# Reshaping a nanobody against a YolD-like protein

The target, a YolD-like protein: MARNQRLVTDLDFQEAVEKQAAVRVFKDDHMVDSNAVVLRYSEKTVVVQTRVSDLTYYDRETCEFFEMKK

The starting nanobody, numbered sequentially along its chain: EVQLVESGGRLVRTGGSLRLSCAASGFTSSIATIGWFRQAPGKEREVVAAIILREDLITHASFVKGRFTISRDNAKNTVYLQMNSLKPEDTAVYYCAAGRGPTGNFRRDAEYWGQGTQVTVSS

A model of the two together, with the target as the first chain:
């Protein structure tokens, strides 16, 4: 099955922040998060929120981020 | 040893402003994240804002919607939370918290917590 679009470039992440995109997050080919909304990013870090009560920080280099359809 | 001491909580009216301070001491190079949480009676503690220190990367929780701003003064080892346009639902105990990993879930991974400072917003 084809995967959703992977976020790679700063433009990809900036668009995700602007539209409040939900993503799946993978590390070492294992899904570690889903329905995580991208709030911020940097060269090294992607910040997501899965619940209003949490912030989760992922290493941008070692994790993969795939946009989910709403 | 890492110590966090909050101050500045008080009673304010709806629409008012308030600045909280968190004096931090005993930080080591292993402390990576510092931020603010709040807890209203009967509710889970929730993140308000956080800073990844080495990147100076600031993130506010989505409910904040520009009303609160986290900042820091490295010379004084102090972190602030400026709260504007306060609403009754902002009534809570506000906690300063810090953790070691630059990655991970901040609420789960925060190891150091202050005693909390009460903010009450009246109609």
């Amino acid at each position: 099955m084809a995967r959703n679009q992977r976020l790679v470039t700063d433009l990809d992440f900036q668009e995700a922040v602007e539209k409040q995109a939900a993503v799946r997050v993978f590390k070492d080919d294992h899904m570690v998060d889903s329905n995580a909304v991208v709030l911020r990013y940097s060269e090294k870090t992607v910040v997501v929120q899965t619940r209003v009560s949490d912030l989760t920080y992922y290493d941008r280099e070692t994790c993969e981020f795939f946009e989910m359809k709403k | 040893e890492v110590q966090l001491v909050e101050s500045g909580g008080r009673l304010v009216r709806t629409g008012g402003s308030l600045r909280l301070s968190c004096a931090a001491s005993g930080f080591t190079s292993s402390i990576a994240t510092i931020g603010w949480f709040r807890q209203a009676p009967g509710k889970e503690r929730e993140v308000v804002a956080a800073i990844i220190l080495r990147e100076d990367l600031i993130t506010h929780a989505s409910f904040v919607k520009g009303r609160f701003t986290i900042s820091r003064d490295n010379a004084k080892n102090t972190v602030y939370l400026q709260m504007n346009s306060l609403k009754p639902e902002d009534t809570a105990v506000y906690y300063c918290a810090a953790g070691r990993g630059p990655t991970g879930n901040f609420r789960r991974d925060a190891e150091y917590w202050g005693q909390g400072t009460q903010v009450t917003v009246s109609s």

All structures here were predicted, and every effect on binding was computed from them rather than measured.

## CDR2 beside target R40, T45 and Y57

The first variant replaced two binder residues, I to P at position 58 and A to V at position 110. I58, in CDR2, hydrogen-bonded through its backbone to target R40, while A110, in CDR3, had no consistent partner. In the model, the pair appeared to leave binding about the same, so the starting design remained the incumbent, the best design so far. P58 kept the bond, and both it and binder L57 now rested against R40. V110 stayed out of contact, and the salt bridge from binder E44 to target R51 disappeared. Proline was probably tolerated because the backbone bond survived.

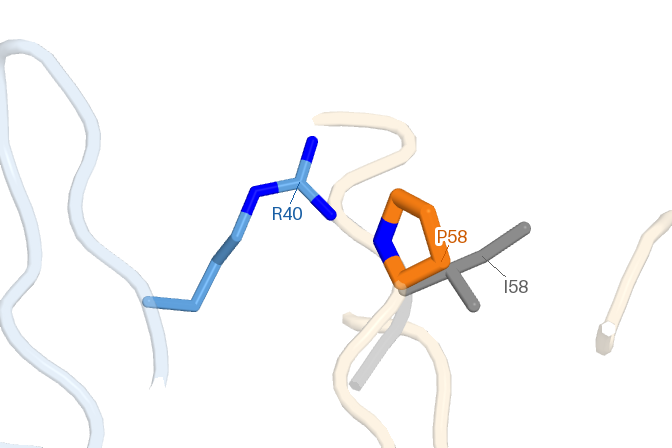
I to P at position 58 beside target R40, with the old side chain gray, the new one orange and target residues blue. Here and below, any dashes link polar atoms that lie close in one sampled model; only those that persist from model to model count as bonds in the text.

Next came I to L at position 52, where the CDR2 isoleucine lay against target T45 and Y57. This complex was predicted to bind far more tightly, and the variant became the incumbent. L52 touched the same two residues, binder T33 gained contact with Y57, and binder E44 again lost its salt bridge. Leucine is the same size as isoleucine but branches farther from the backbone, which may have let the loops settle more snugly around the tyrosine ring.

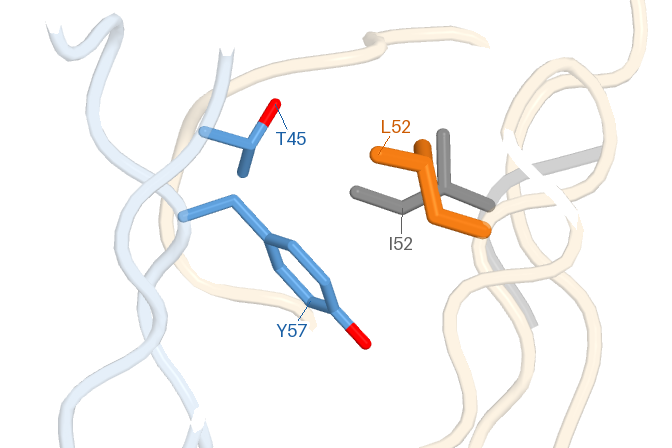
I to L at position 52, with target T45 and Y57.

L to N at position 52 was then paired with F to E at position 106. L52 covered target T45 and Y57, and F106, in CDR3, shared a backbone hydrogen bond with target L55. Predicted binding was severely impaired. The variant could not be placed reliably on the target, so its contacts were unknown. Both replacements put polar groups where hydrophobic ones had been, and the cost of burying either could have been responsible.

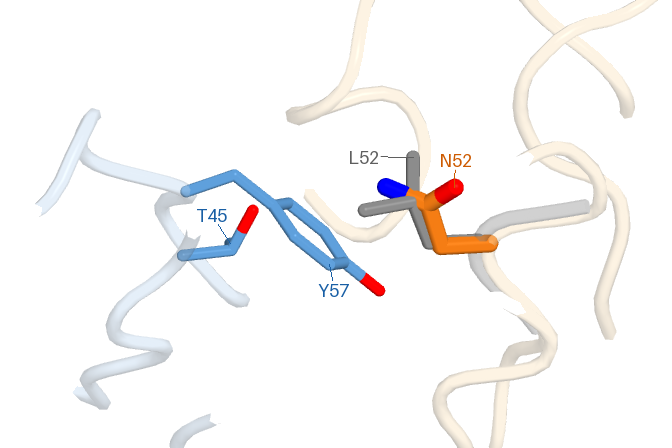
L to N at position 52, overlaid on the incumbent's pose with target T45 and Y57.

## CDR2 and CDR3 across the target's strands

Two CDR3 replacements followed, T to W at position 103 and R to Y at position 107. T103 sat against target Y57 and D59, and R107 against target D54. Together they appeared to make the modelled binder much worse, and no dependable complex emerged. Tryptophan may have crowded its neighbours, or the acidic D54 may have favored a positive partner.

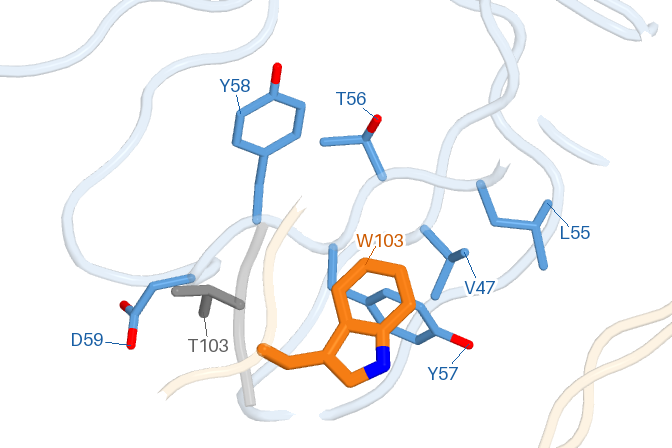
T to W at position 103, overlaid on the incumbent's pose near target Y57, Y58 and D59.

L to T at position 52 changed only the leucine lying on target T45 and Y57. The complex was expected to bind far less tightly than the incumbent, and its arrangement was uncertain. Threonine is shorter and more polar than leucine and, like isoleucine, branches next to the backbone. Taken together, the variants at this position suggested that both hydrophobicity and shape mattered.

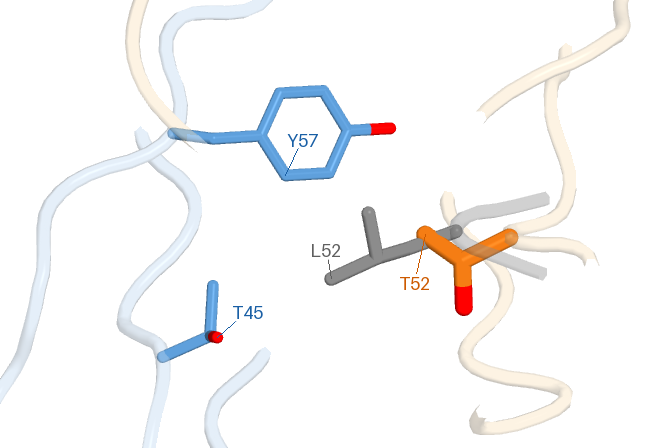
L to T at position 52, overlaid on the incumbent's pose with target T45 and Y57.

Farther along CDR2, L to W at position 57 replaced a side chain that touched target S42 and T45. Computed binding was greatly impaired. W57 kept those partners and also reached target R40, Y41, V47 and Y57, but binder T33 lost target Y57 and binder L52 lost T45. The large ring probably made room for itself by displacing its neighbours, a reminder that touching more of the target need not mean fitting it better.

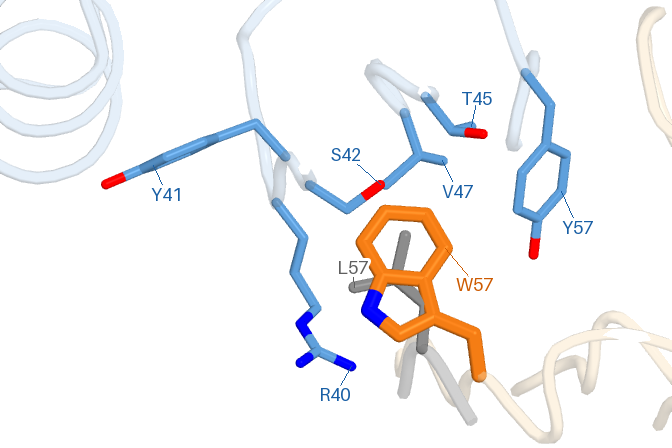
L to W at position 57, with target R40, Y41, S42, T45, V47 and Y57.

Another variant combined I to T at position 58 with G to S at position 104. Both old residues hydrogen-bonded through their backbones, I58 to target R40 and G104 to the backbone of target Y57. In the prediction, the binder came out much worse, with no well-defined position on the target. Glycine can adopt backbone angles that are awkward for serine, so CDR3 may have been strained, although the threonine could also have contributed.

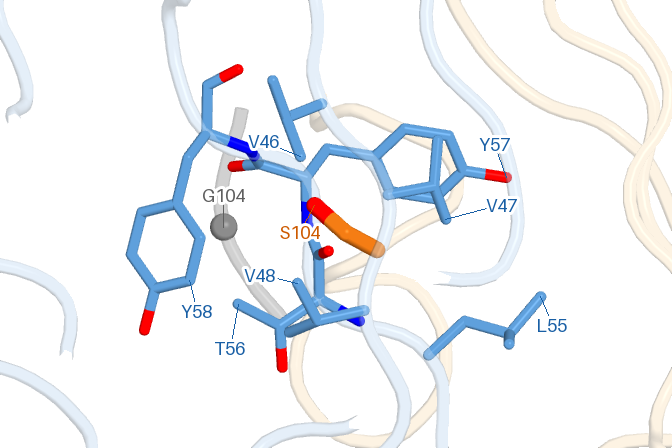
G to S at position 104, overlaid on the incumbent's pose near target T56, Y57 and Y58.

E to H at position 55 was tried alongside T to W at position 103. Binder E55 hydrogen-bonded to target S42 and T45, while T103 touched target Y57 and D59. The predicted complex was far weaker than the incumbent's and too uncertain to inspect. Histidine may have been a poor substitute for a carboxylate accepting bonds from hydroxyl groups. However, W103 had also appeared in an earlier large loss, so neither replacement could be singled out.

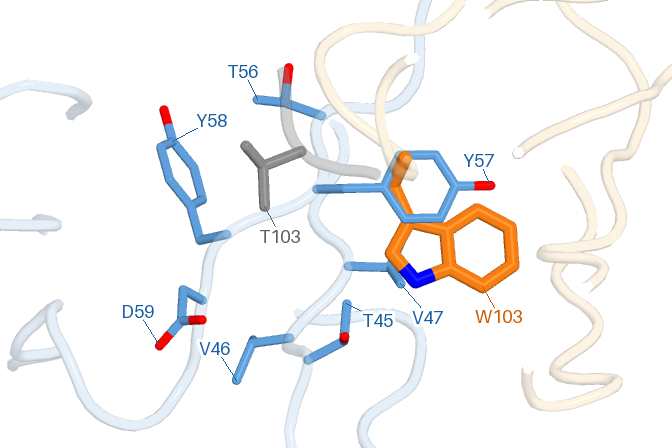
T to W at position 103, overlaid on the incumbent's pose near target T45, Y57 and D59.

Within CDR3, P to R at position 102 accompanied R to I at position 107. P102 only grazed target Y57, and R107 leaned on target D54. Binding-wise, the variant was predicted to be heavily impaired, and it found no convincing placement. Removing proline could have loosened the loop, while isoleucine offered nothing to complement the aspartate's charge.

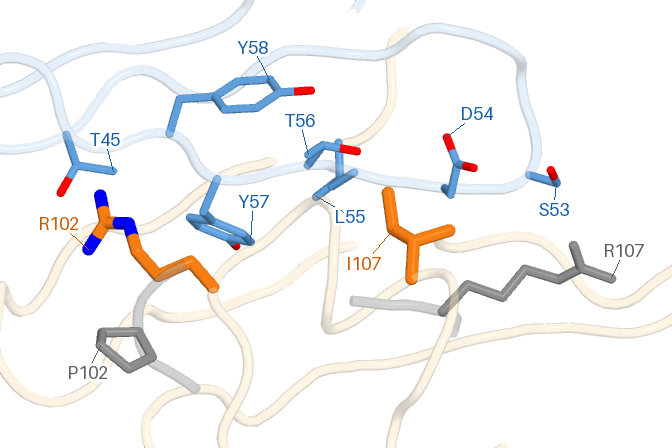
P to R at position 102 and R to I at position 107, overlaid on the incumbent's pose near target D54 and Y57.

## The patch around target L55

T to Q at position 59 altered a CDR2 residue nestled among target L39, R40, V47 and L55. In the model, this single replacement appeared to leave the binder far worse at binding, without a trustworthy bound structure. Glutamine's longer, polar side chain was probably hard to accommodate in this largely hydrophobic patch.

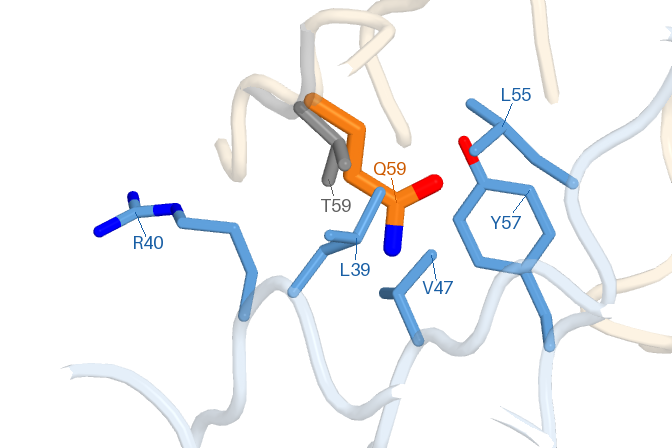
T to Q at position 59, overlaid on the incumbent's pose with target L39, R40, V47 and L55.

T to M at position 59 replaced the same threonine, in the same surroundings. This complex was predicted to bind less tightly than the incumbent. The binder shifted, leaving M59 with only target L55. Framework residues E46 and V47 of the binder lost target S53, including a backbone hydrogen bond. Binder A32 and E55 gained packing against target Y57 and T45 respectively, while binder R54 approached the similarly charged target K44. Methionine's hydrophobicity may explain why it cost less than glutamine, but both seemed too long.

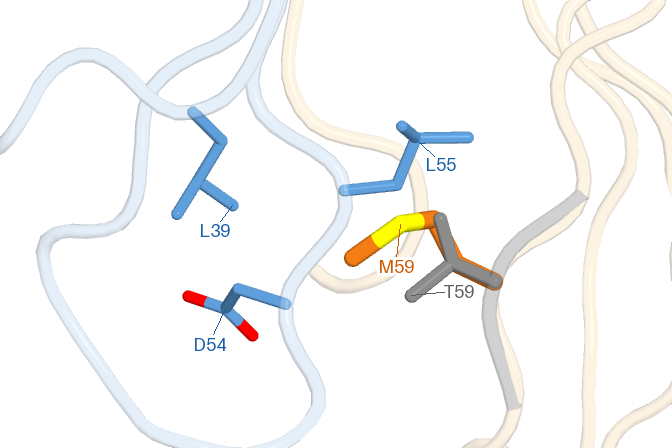
T to M at position 59 near target L39, D54 and L55, with the incumbent overlaid on the variant's pose.

A to W at position 50 changed a CDR2 alanine that just brushed target L55 and Y57. Modelled binding was sharply impaired, and no reliable complex was obtained. A light contact does not guarantee empty space, and there was probably too little here for an indole ring.

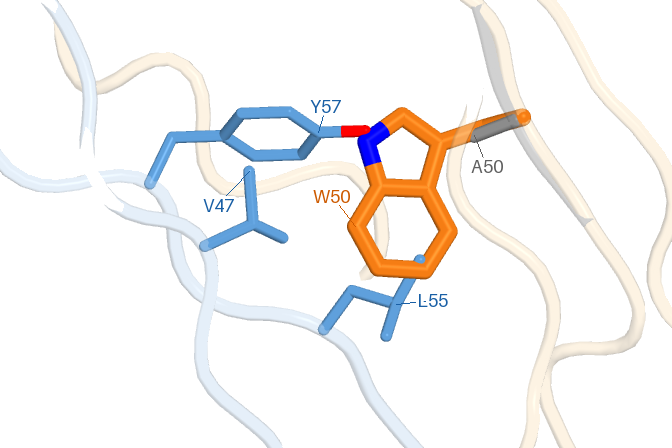
A to W at position 50, overlaid on the incumbent's pose with target V47, L55 and Y57.

## The loops around target Y57 and S42

G to W at position 104 added a side chain where the binder's backbone paired with that of target Y57. The replacement appeared to worsen binding in the model. W104 preserved the hydrogen bond and lay across target Y57, Y58 and D59. Elsewhere, binder V47 lost its backbone bond to target S53, and binder L52 and T103 lost target T45 and Y57 respectively. A side chain could therefore fit here, but apparently at the price of disturbing the wider interface.

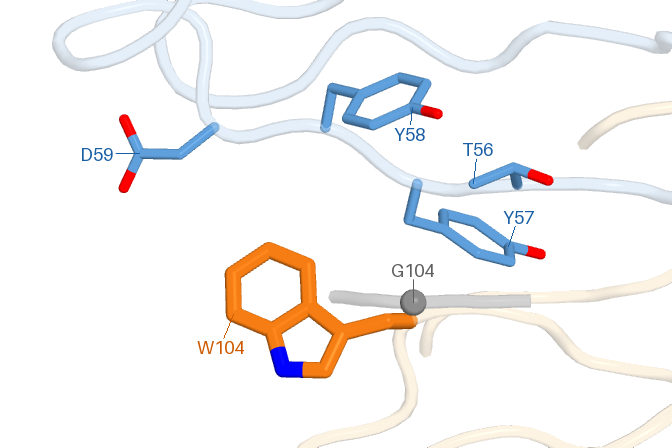
G to W at position 104, with target T56, Y57, Y58 and D59.

L to N at position 57 came with R to H at position 107. Binder L57 had rested on target S42 and T45, and R107 on target D54. The complex was computed to bind much less tightly than the incumbent, and its geometry was unresolved. Losing leucine's nonpolar surface or arginine's reach and charge could each have accounted for this.

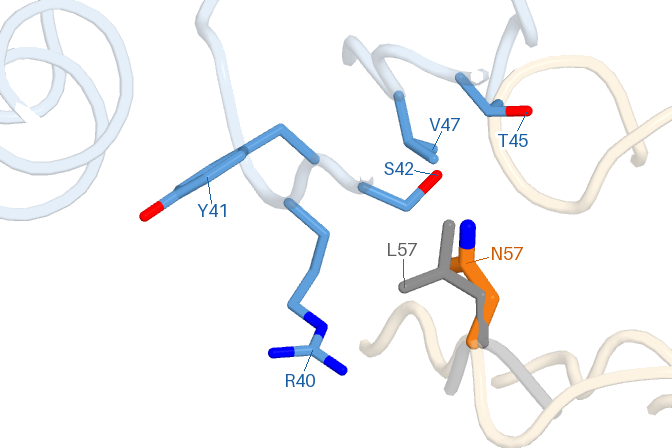
L to N at position 57, overlaid on the incumbent's pose near target R40, S42 and T45.

The next pair was T to M at position 33, in CDR1, and L to V at position 57. T33 touched target Y57, and binder L57 touched target S42 and T45. Predicted binding was impaired. M33 still met the tyrosine, whereas binder V57 only skimmed target R40, S42 and V47. Valine may have been too short to fill leucine's place, though a cost from methionine could not be excluded.

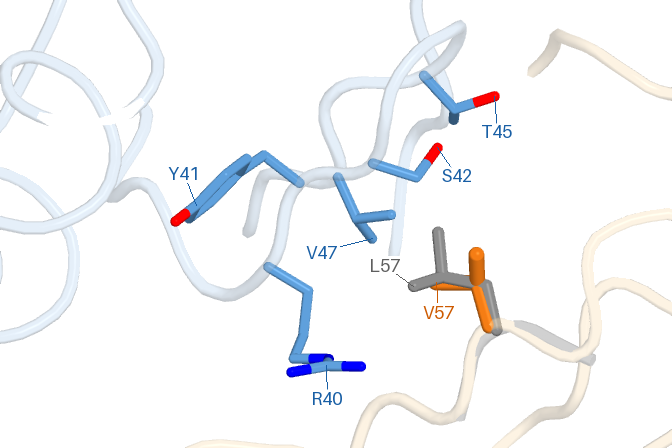
L to V at position 57, with target R40, S42, T45 and V47.

E to R at position 55 reversed the charge of the binder residue hydrogen-bonded to target S42 and T45. The modelled binder appeared far worse and had no credible docking position. Arginine's side chain donates hydrogen bonds where glutamate's accepts them, and it might also have been repelled by nearby target K44.

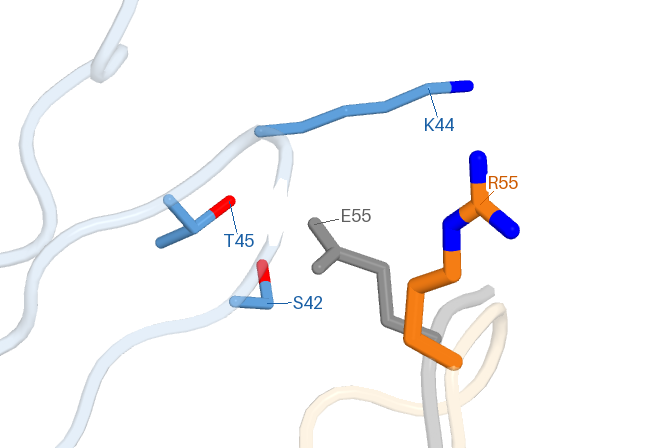
E to R at position 55, overlaid on the incumbent's pose with target S42, K44 and T45.

T to I at position 33 was combined with R to S at position 54. T33 lay against target Y57, while R54, in CDR2, had no persistent contact in the incumbent. The complex was predicted to bind more tightly, and this variant became the incumbent, carrying L52 with it. I33 touched the same tyrosine and S54 had no regular partner, so the contacts alone did not explain the gain. Isoleucine may have offered the ring a more hydrophobic surface, or removing arginine may have eased repulsion from target K44.

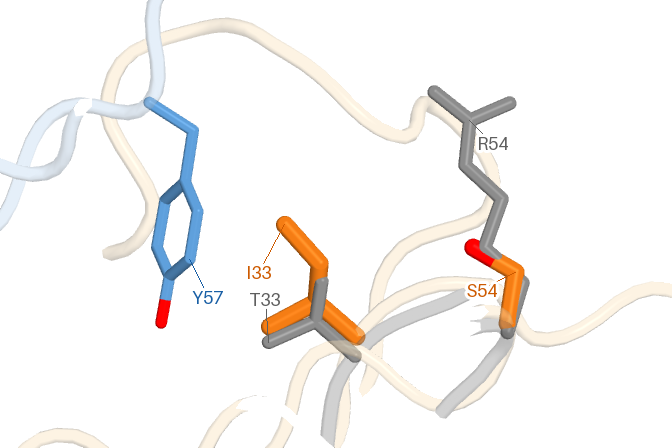
T to I at position 33 and R to S at position 54, with target Y57.

On this background, I to P at position 58 was paired with G to A at position 99. I58 held its backbone bond to target R40, and G99, in CDR3, made no lasting contact. Computed binding was essentially unchanged, so the incumbent stayed. As before, P58 kept the bond and joined binder L57 in resting on R40. A99 remained out of contact, and binder S62 lost a hydrogen bond to target Q49. The gains and the loss may have roughly cancelled.

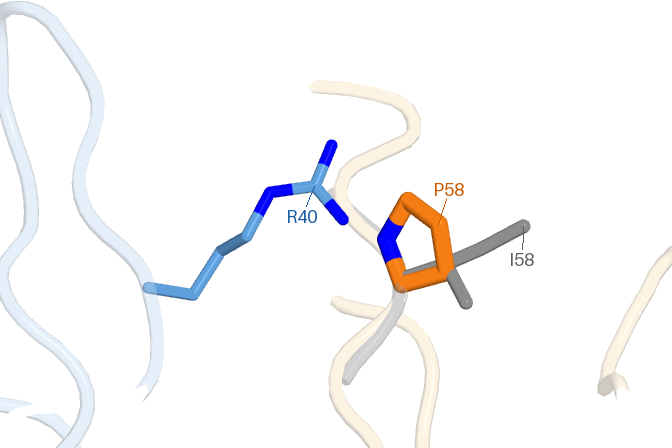
I to P at position 58, with target R40.

E to L at position 55 was tested with G to S at position 104. Binder E55 bonded to target S42 and T45, and G104 to the backbone of target Y57. In the model, the pair appeared to weaken binding greatly, leaving no clear bound arrangement. Leucine's side chain cannot make glutamate's hydrogen bonds, a plausible cause, but serine at 104 was never tested alone and may have shared the responsibility.

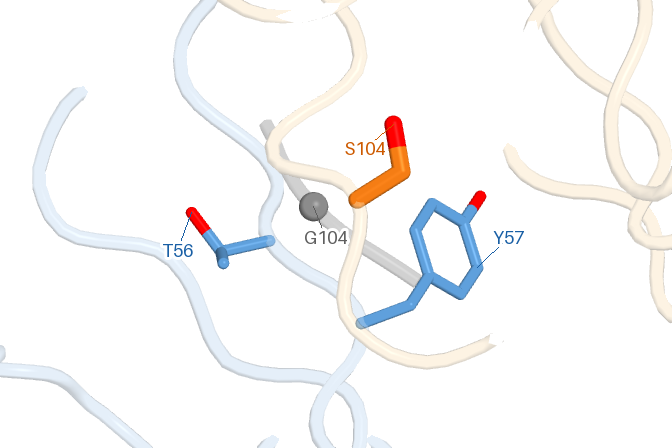
G to S at position 104, with target T56 and Y57.

## The interface as a whole

The best design carried T to I at position 33, I to L at position 52 and R to S at position 54. It was predicted to bind far better than the starting nanobody, with a confidently modelled interface.

Its sequence was: EVQLVESGGRLVRTGGSLRLSCAASGFTSSIAIIGWFRQAPGKEREVVAAILLSEDLITHASFVKGRFTISRDNAKNTVYLQMNSLKPEDTAVYYCAAGRGPTGNFRRDAEYWGQGTQVTVSS

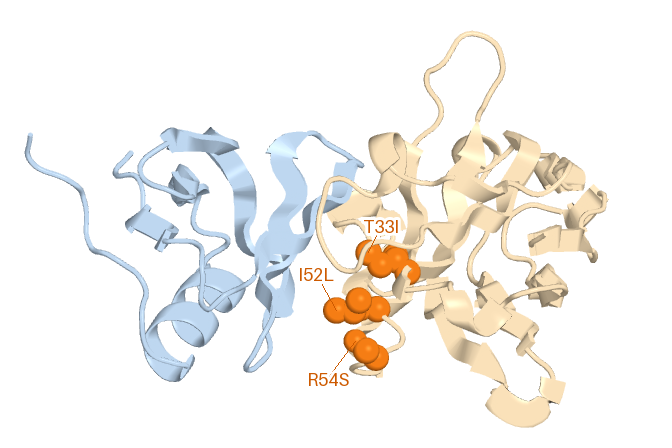
The final complex, with the target pale blue, the binder pale orange and side chains that differ from the start as orange spheres.

The predictions favored a binder that kept its backbone hydrogen bonds to the target's strands and an adjoining loop. Binder V47, F106 and G104 paired with target S53, L55 and Y57 respectively, while binder I58 and S62 bonded to target R40 and Q49. Glycine remained the preferred residue at 104, whereas position 58 tolerated proline.

Around target Y57 and T45, they favored medium-sized hydrophobic side chains: leucine at binder positions 52 and 57, and possibly isoleucine at 33, whose effect was not separated from that of serine at 54. Compact threonine at 59 and alanine at 50 suited the patch around target L55. Glutamate was preferred at binder position 55, facing target S42 and T45. Binder R107, salt-bridged to target D54 in the final model, also looked worth keeping, as did T103, although both were only ever replaced in pairs.

The predictions disfavored polar residues at 52, long side chains at 59, a positive charge at 55, and tryptophan at 50, 57 or 104. They favored modest changes in shape that left the existing bonds and packing largely in place.